Interviewer: The target is large ribosomal subunit protein bL28 from Flavobacterium johnsoniae: MSRVCDLTGKRAMVGNNVSHAMNKTKRKFSVNLVKKRFYLPEEDRWITLRVAASTIKTINKNGITAVLKKAQSEGFIK

The starting design is a 67-residue minibinder: SLIDILKRIYDKVSELADENLPEELRDIIKKQARYLLKKAEENPEEASTYLIDMFILLEVVREYQNQ

Here is the predicted structure of the unmutated complex.
Amino acid sequence: MSRVCDLTGKRAMVGNNVSHAMNKTKRKFSVNLVKKRFYLPEEDRWITLRVAASTIKTINKNGITAVLKKAQSEGFIK
Amino acid sequence: SLIDILKRIYDKVSELADENLPEELRDIIKKQARYLLKKAEENPEEASTYLIDMFILLEVVREYQNQ
């Protein structure tokens, strides 16, 4: 249940007071996250963060176009 | 321009990190976001690469907020 990315570690347990389905498997908390490594030049090391798989998949498929489309819909482009 | 868009996303990443992340992750994410902006400004021809990574950081921070 607490198998979560670095940033959402607390979430895998939390929202799940949501269901007595806890006595079954917690498959729905197996979020579609993928790991992405980020280089921290000021610390000269890599960290691994978990990002929603749908986000990465869309970016890998459509590249910058997907990002710009989402950025526009979210108001980052006028 | 891609740099302008990147800056706007950077501002949002920094804002959400301050609001939603625990202290240790906050510092890490803000340093990474600042690095991406710096790289994009130094290498405008590769700005799309850094914009993609900055947007990924935004999604990471949002995942934390959404639990």

What does the site offer?

Designer: The target's strands present Phe38, Leu40, Ile47 and Leu49, near the acidic Glu42 and Glu43. A helix carries Ile64, Val67, Leu68, Lys70 and Glu74, followed by a loop with Phe76 and Ile77. All structures and mutation effects here are computed, not measured.

Interviewer: Does the Lys12Arg/Lys31Arg variant show enhanced affinity over the start?

Designer: No, predicted affinity is comparable. These mutations keep the positive charges in binder helices 1 and 2. Neither design can be placed reliably on the target, so there are no contacts to compare, and the start remains the running best.

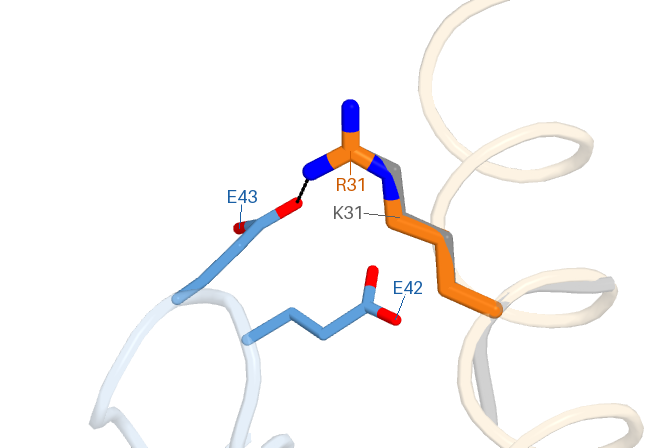
Lys31Arg is shown with the old side chain gray, the new one orange, and target Glu42 and Glu43 blue. Each close-up shows one of several predicted models, with close polar atoms joined by dashes; the text counts only contacts that most of the models share.

Interviewer: How does Arg8Val/Phe55Arg alter the interaction?

Designer: It leaves the predicted interaction essentially unaltered. Binder helix 1 loses a charge and helix 3 trades a ring for one, but there is still no dependable binding arrangement. Neither mutation is kept.

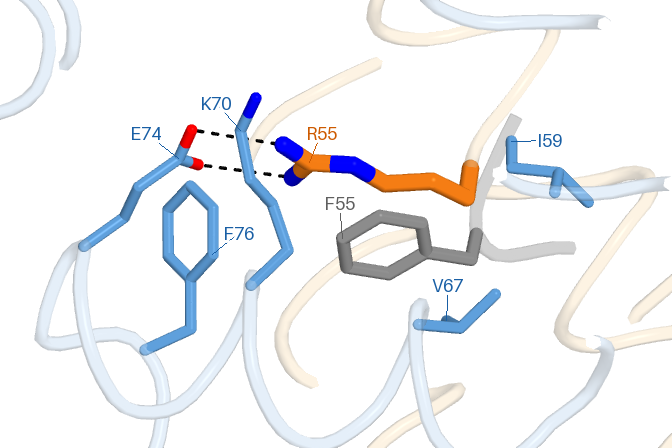
Phe55Arg is shown with target Val67, Lys70 and Glu74.

Interviewer: Suppose Leu2Tyr/Ile28Leu/Leu58Tyr were introduced. What would happen to binding?

Designer: It would likely improve, and a definite pose emerges. In binder helix 1, Tyr2 rests on target Leu68. In helix 2, Leu28 meets target Leu40 and Glu43. In helix 3, Tyr58 lies against target Glu74 and Phe76, hydrogen bonding to the glutamate. No single mutation can take the credit, and all three enter the running best.

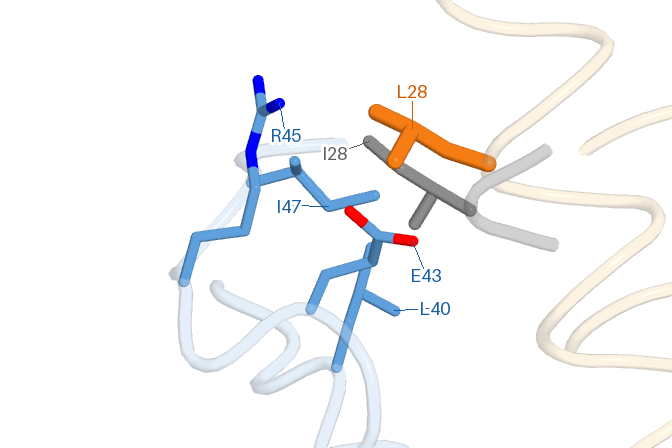
Ile28Leu is shown with target Leu40, Glu43, Arg45 and Ile47.

Interviewer: What is the net effect of Thr49Gln/Phe55Tyr?

Designer: A slight net gain in predicted binding, and both are kept. Binder position 49, in helix 3, has no lasting target contact either way. Binder Phe55 touches target Val67, Lys70 and Ala71; tyrosine keeps the first two and adds a hydrogen bond to target Glu74. Its hydroxyl plausibly supplies the gain, though the pairing leaves that unproven.

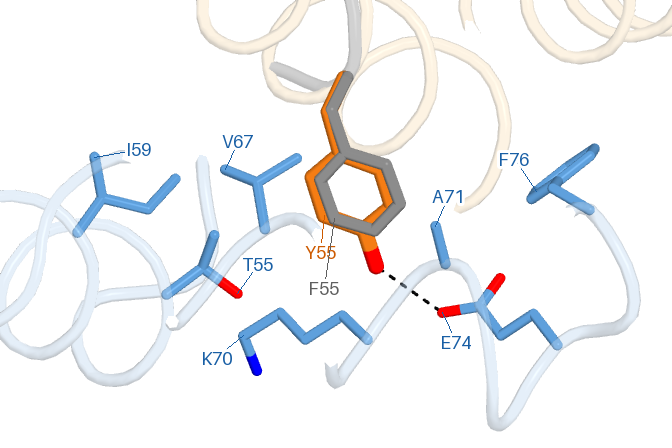
Phe55Tyr is shown with target Val67, Lys70, Ala71 and Glu74.

Interviewer: Does Ile29Phe enhance affinity over the running best?

Designer: No, predicted affinity is diminished. Ile29, in binder helix 2, only grazes target Ile47 and Leu49, whereas phenylalanine settles against Leu49. The contacts don't explain the loss, though the larger ring may be awkward to accommodate. Isoleucine stays.

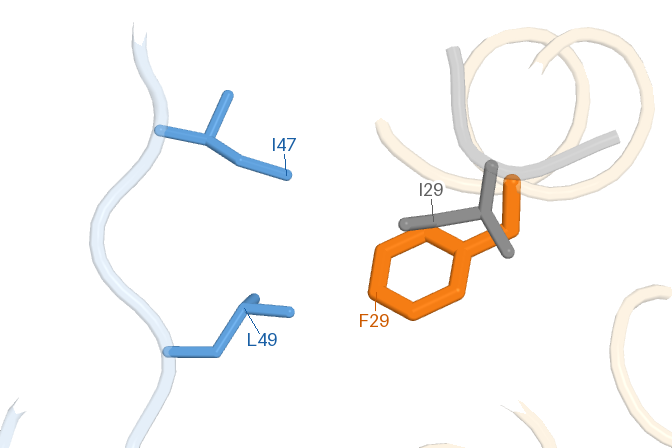
Ile29Phe is shown with target Ile47 and Leu49.

Interviewer: How does Ile9Leu alter the interaction?

Designer: The modelled interaction is about the same. Either side chain reaches target Phe76 from binder helix 1, suggesting that this hydrophobic contact tolerates different branching. The running best keeps Ile9.

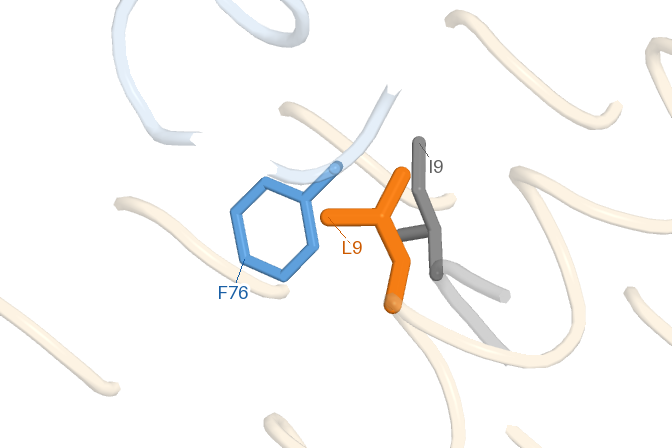
Ile9Leu is shown with target Phe76.

Interviewer: Suppose Leu28Ile were introduced. What would happen?

Designer: Probably little change in predicted binding. Binder Leu28 touches target Leu40, Glu43 and Arg45, while isoleucine retains only Leu40. That hydrophobic contact may be the one that matters here. Leucine stays.

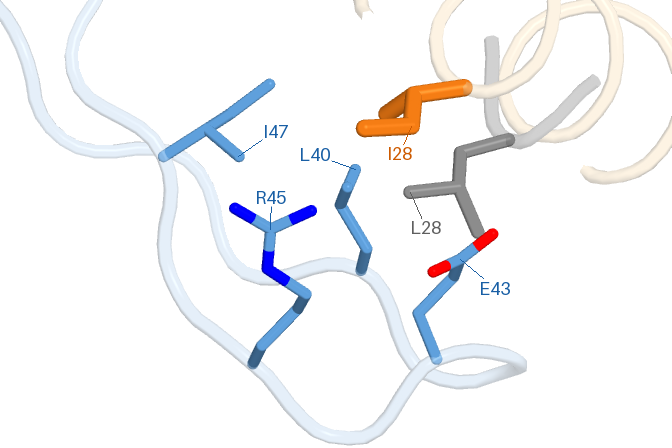
Leu28Ile is shown with target Leu40, Glu43 and Arg45.

Interviewer: What is the net effect of Tyr55Gln?

Designer: A large net loss in predicted binding. Binder Tyr55 lies across target Val67 and Lys70 and hydrogen bonds to Glu74; with glutamine, the binder has no reliable placement. Glutamine can form hydrogen bonds too, so the missing ring is a likely cause. Tyrosine stays.

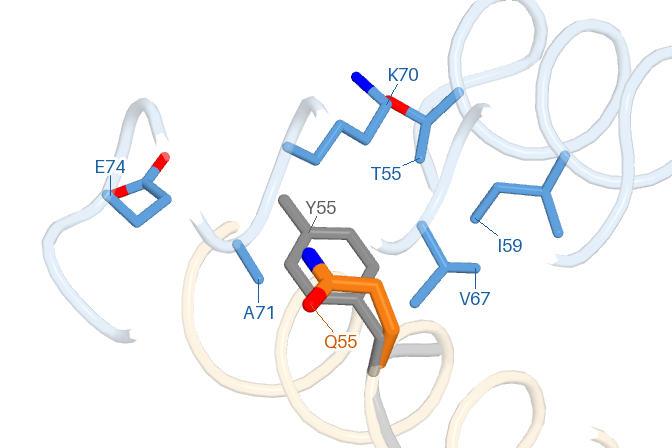
Tyr55Gln is shown with target Val67, Lys70 and Glu74.

Interviewer: Does Lys30Ser/Lys31Ser/Tyr58Leu show enhanced affinity?

Designer: No, computed affinity is diminished, so none is kept. Binder position 30 has no persistent target contact before or after. Position 31 trades a salt bridge with target Glu43 for a hydrogen bond to Glu42. Binder Leu58 still touches target Phor76's ring but loses the tyrosine's packing and hydrogen bond with Glu74. Either loss could contribute.

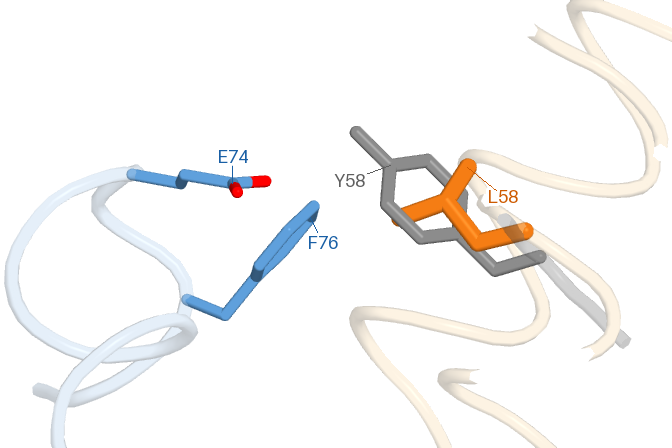
Tyr58Leu is shown with target Glu74 and Phe76.

Interviewer: How does Ile5Val/Tyr58Leu alter the interaction?

Designer: The predicted interaction is diminished, and the running best stands. In binder helix 1, the smaller valine preserves isoleucine's contact with target Ile77. Binder Leu58 keeps target Phe76 but lets go of Glu74. That is the more visible loss, although valine may also cost something.

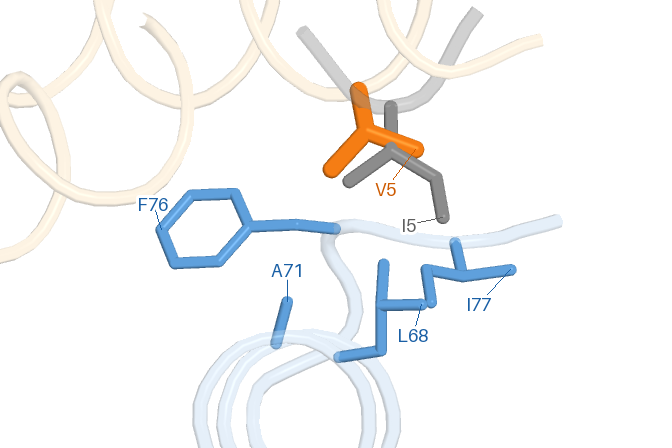
Ile5Val is shown with target Leu68, Ala71, Phe76 and Ile77.

Interviewer: Suppose Asp27Arg were introduced. What would happen to binding?

Designer: It is predicted to improve greatly. Asp27, in binder helix 2, has no stable partner, while arginine forms a salt bridge with target Glu43, despite sitting near the positive target Arg45. The pose shifts, and binder Lys31 gains contact with target Glu42. Replacing a negative charge with a long, positive side chain seems to suit this acidic patch. Arg27 joins the running best.

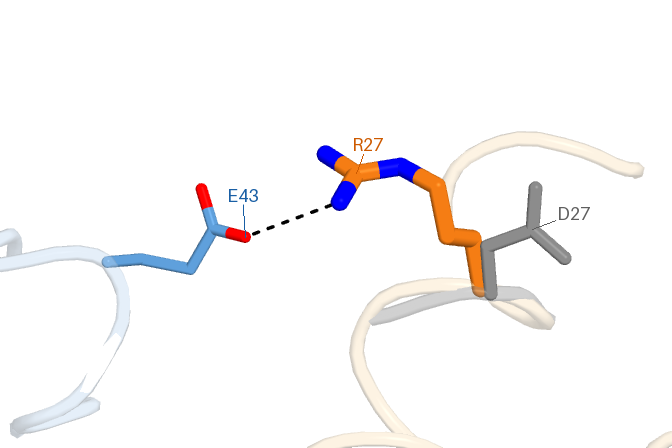
Asp27Arg is shown with target Glu43, the old binder overlaid on the new pose.

Interviewer: What is the net effect of Arg27Asn/Tyr58Leu?

Designer: A large net loss in modelled binding, so neither is kept. The binder's short, neutral Asn27 gives up the salt bridge to target Glu43, and its Leu58 retains target Phe76 without Glu74. Losing links to both glutamates probably matters, but their shares can't be separated.

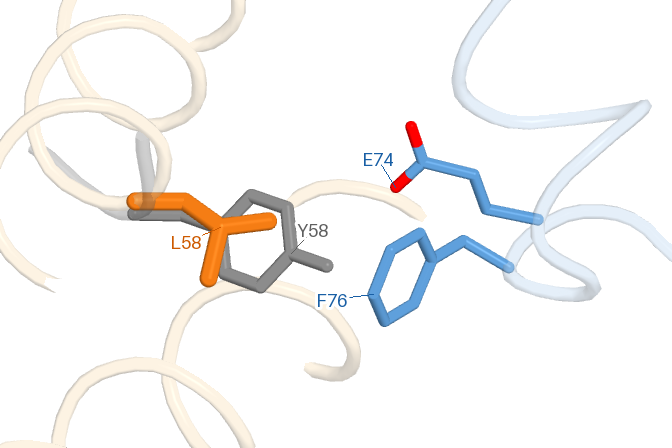
Tyr58Leu is shown beside target Glu74 and Phe76.

Interviewer: Does Val60Ala enhance affinity over the running best?

Designer: Yes, predicted affinity is enhanced, and Ala60 is carried forward. Both residues touch target Leu49 from binder helix 3. With alanine, binder Leu25 also reaches that leucine, and binder Ile56 reaches target Lys36. The smaller side chain may let its neighbours settle closer.

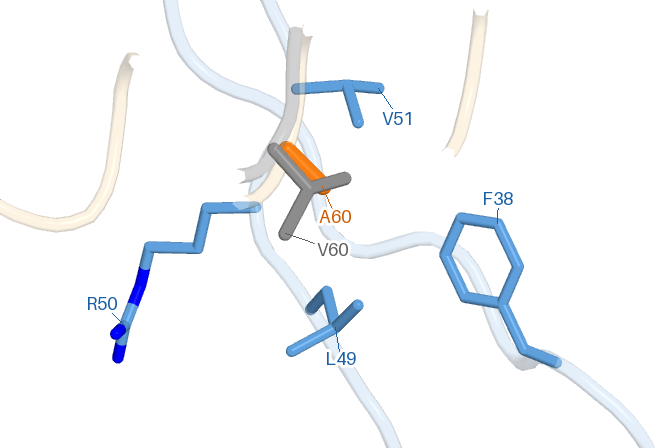
Val60Ala is shown with target Phe38, Leu49, Arg50 and Val51.

Interviewer: How does Lys12Arg/Tyr58Leu alter the interaction?

Designer: The predicted interaction is slightly diminished, and neither is adopted. Binder position 12 leans on target Phe76 with either residue. Binder Leu58 also touches it but again lacks the hydrogen bond to target Glu74. New packing elsewhere, including binder Leu57 against target Phe38, may soften the loss.

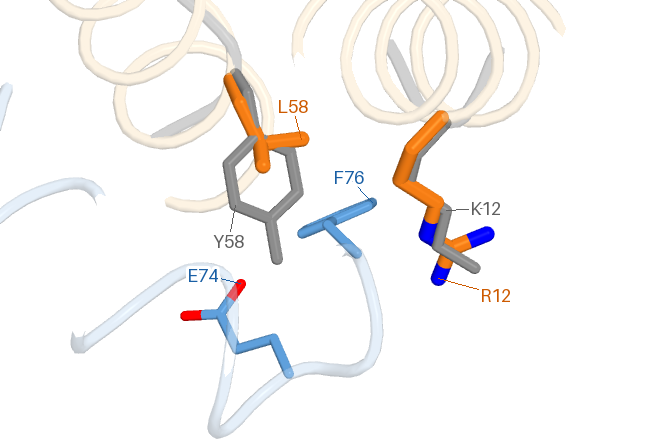
Tyr58Leu and Lys12Arg are shown with target Glu74 and Phe76.

Interviewer: Suppose Tyr55His were introduced. What would happen?

Designer: Binding would be expected to weaken sharply, so tyrosine stays. Histidine keeps target Val67 and Lys70 but loses target Thr55 and Glu74, including the hydrogen bond. Since phenylalanine supports a pose without that bond, histidine's smaller, more polar ring is probably part of the problem.

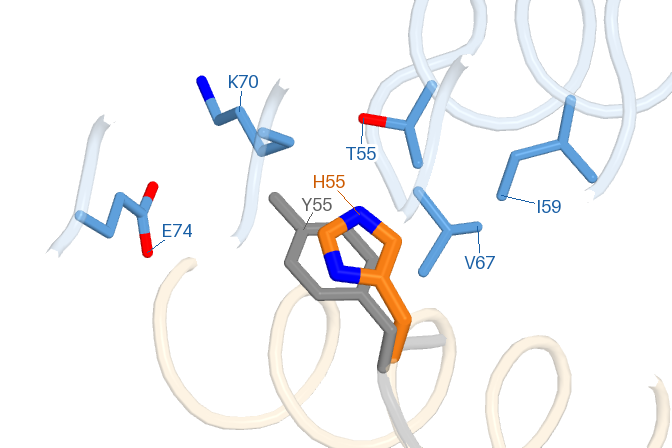
Tyr55His is shown with target Thr55, Val67, Lys70 and Glu74.

Interviewer: What is the net effect of Lys31Glu/Tyr58Leu?

Designer: A net loss in predicted binding, and both are dropped. Binder Lys31 forms a salt bridge with target Glu43, whereas glutamate puts a negative charge beside both Glu42 and Glu43. Repulsion is plausible, but binder Leu58 also loses target Glu74, so the charge reversal can't be blamed alone.

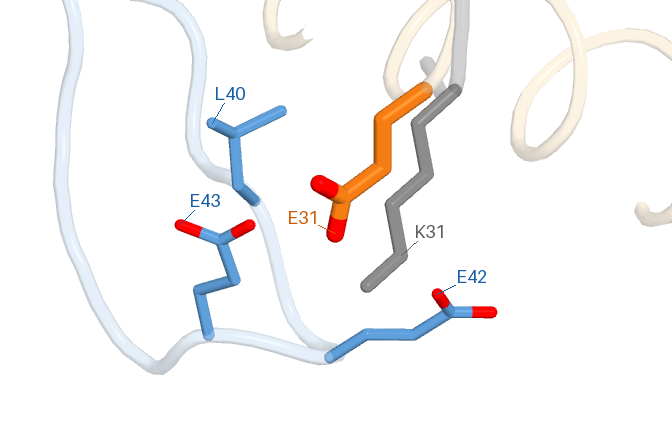
Lys31Glu is shown with target Leu40, Glu42 and Glu43.

Interviewer: Does Lys31Arg alone show enhanced affinity?

Designer: No, predicted affinity is comparable. Arginine forms salt bridges with target Glu42 and Glu43, where lysine bridges only to Glu43. However, the bridge from binder Glu24 to target Arg45 disappears, perhaps offsetting the gain. Either positive residue appears to serve, and lysine stays.

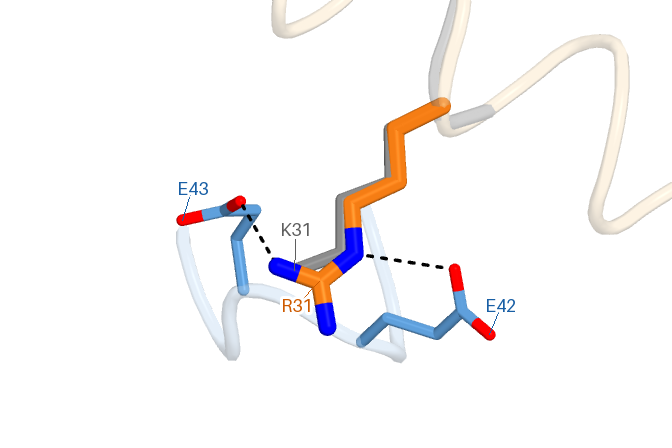
Lys31Arg is shown with target Glu42 and Glu43, the old binder overlaid on the new pose.

Interviewer: How does Arg27Lys/Leu51Ser alter the interaction?

Designer: The predicted interaction is greatly diminished, with no trustworthy pose. In the running best, which stands, Arg27 pairs with target Glu43, and Leu51 in helix 3 covers target Ile64. Lysine keeps the charge with less reach, while serine removes hydrophobic surface. Either or both could be responsible.

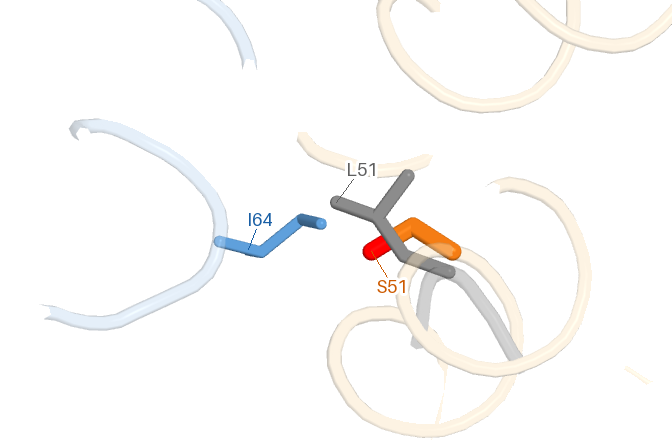
Leu51Ser is shown with target Ile64, the old binder overlaid on the new pose.

Interviewer: Suppose Ile52His/Tyr55Gln were introduced. What would happen?

Designer: Predicted binding would fall steeply, and the binder's placement becomes uncertain. Ile52, in binder helix 3, normally fits against target Gly63, Ile64 and Val67, while binder Tyr55 spans target Thr55, Val67, Lys70 and Glu74. More polar replacements probably disrupt this packing. Tyr55Gln is already damaging alone, so the effect of Ile52His is unknown. Neither is kept.

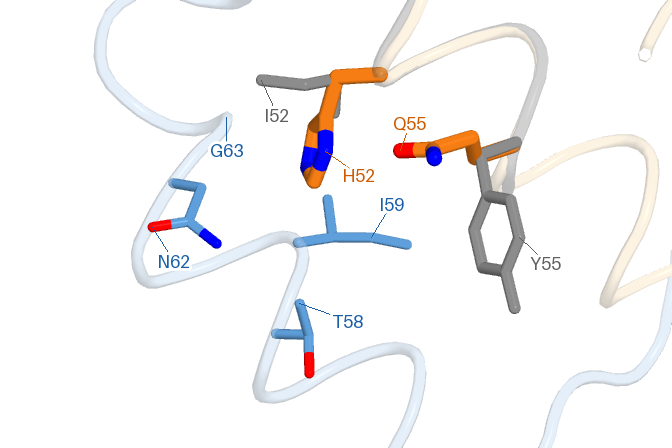
Ile52His and Tyr55Gln are shown with target Thr58, Ile59, Asn62 and Gly63, the old binder overlaid on the new pose.

Interviewer: Which design is best overall?

Designer: The one carrying Leu2Tyr/Asp27Arg/Ile28Leu/Thr49Gln/Phe55Tyr/Leu58Tyr/Val60Ala. Its interface is modelled with confidence, and it is predicted to bind far better than the start.

Its sequence is: SYIDILKRIYDKVSELADENLPEELRRLIKKQARYLLKKAEENPEEASQYLIDMYILYEAVREYQNQ

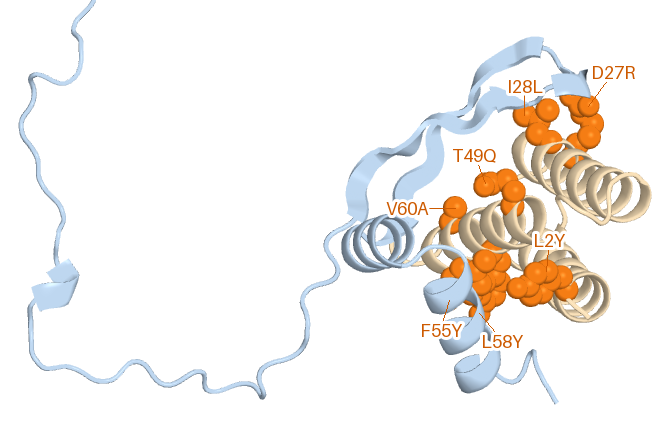
The final complex is shown with the target pale blue, the binder pale orange, and side chains that differ from the start as orange spheres.

Interviewer: What does this target want from a binder?

Designer: On binder helix 3, the predictions favor tyrosines at 55 and 58, both hydrogen bonding to target Glu74, with the first covering target Val67 and Lys70 and the second Phe76. The case for Tyr58 is less direct, since its leucine replacement always comes with other mutations. Binder Leu51 and Ile52 supply hydrophobic contact around target Ile64, and at binder position 60 the small alanine is preferred to valine against target Leu49.

On helix 2, they favor arginine at 27 and lysine or arginine at 31, facing the target's Glu42 and Glu43 patch, with leucine or isoleucine at 28 against target Leu40. Helix 1 adds packing through Tyr2, Ile5 and Ile9, which meet target Leu68, Ile77 and Phe76 respectively.

The predictions argue against glutamine or histidine at binder position 55 and phenylalanine at 29. They also discourage aspartate at 27 and, more tentatively, loss of the positive charge at 31, leucine at 58, or polar residues at 51 and 52.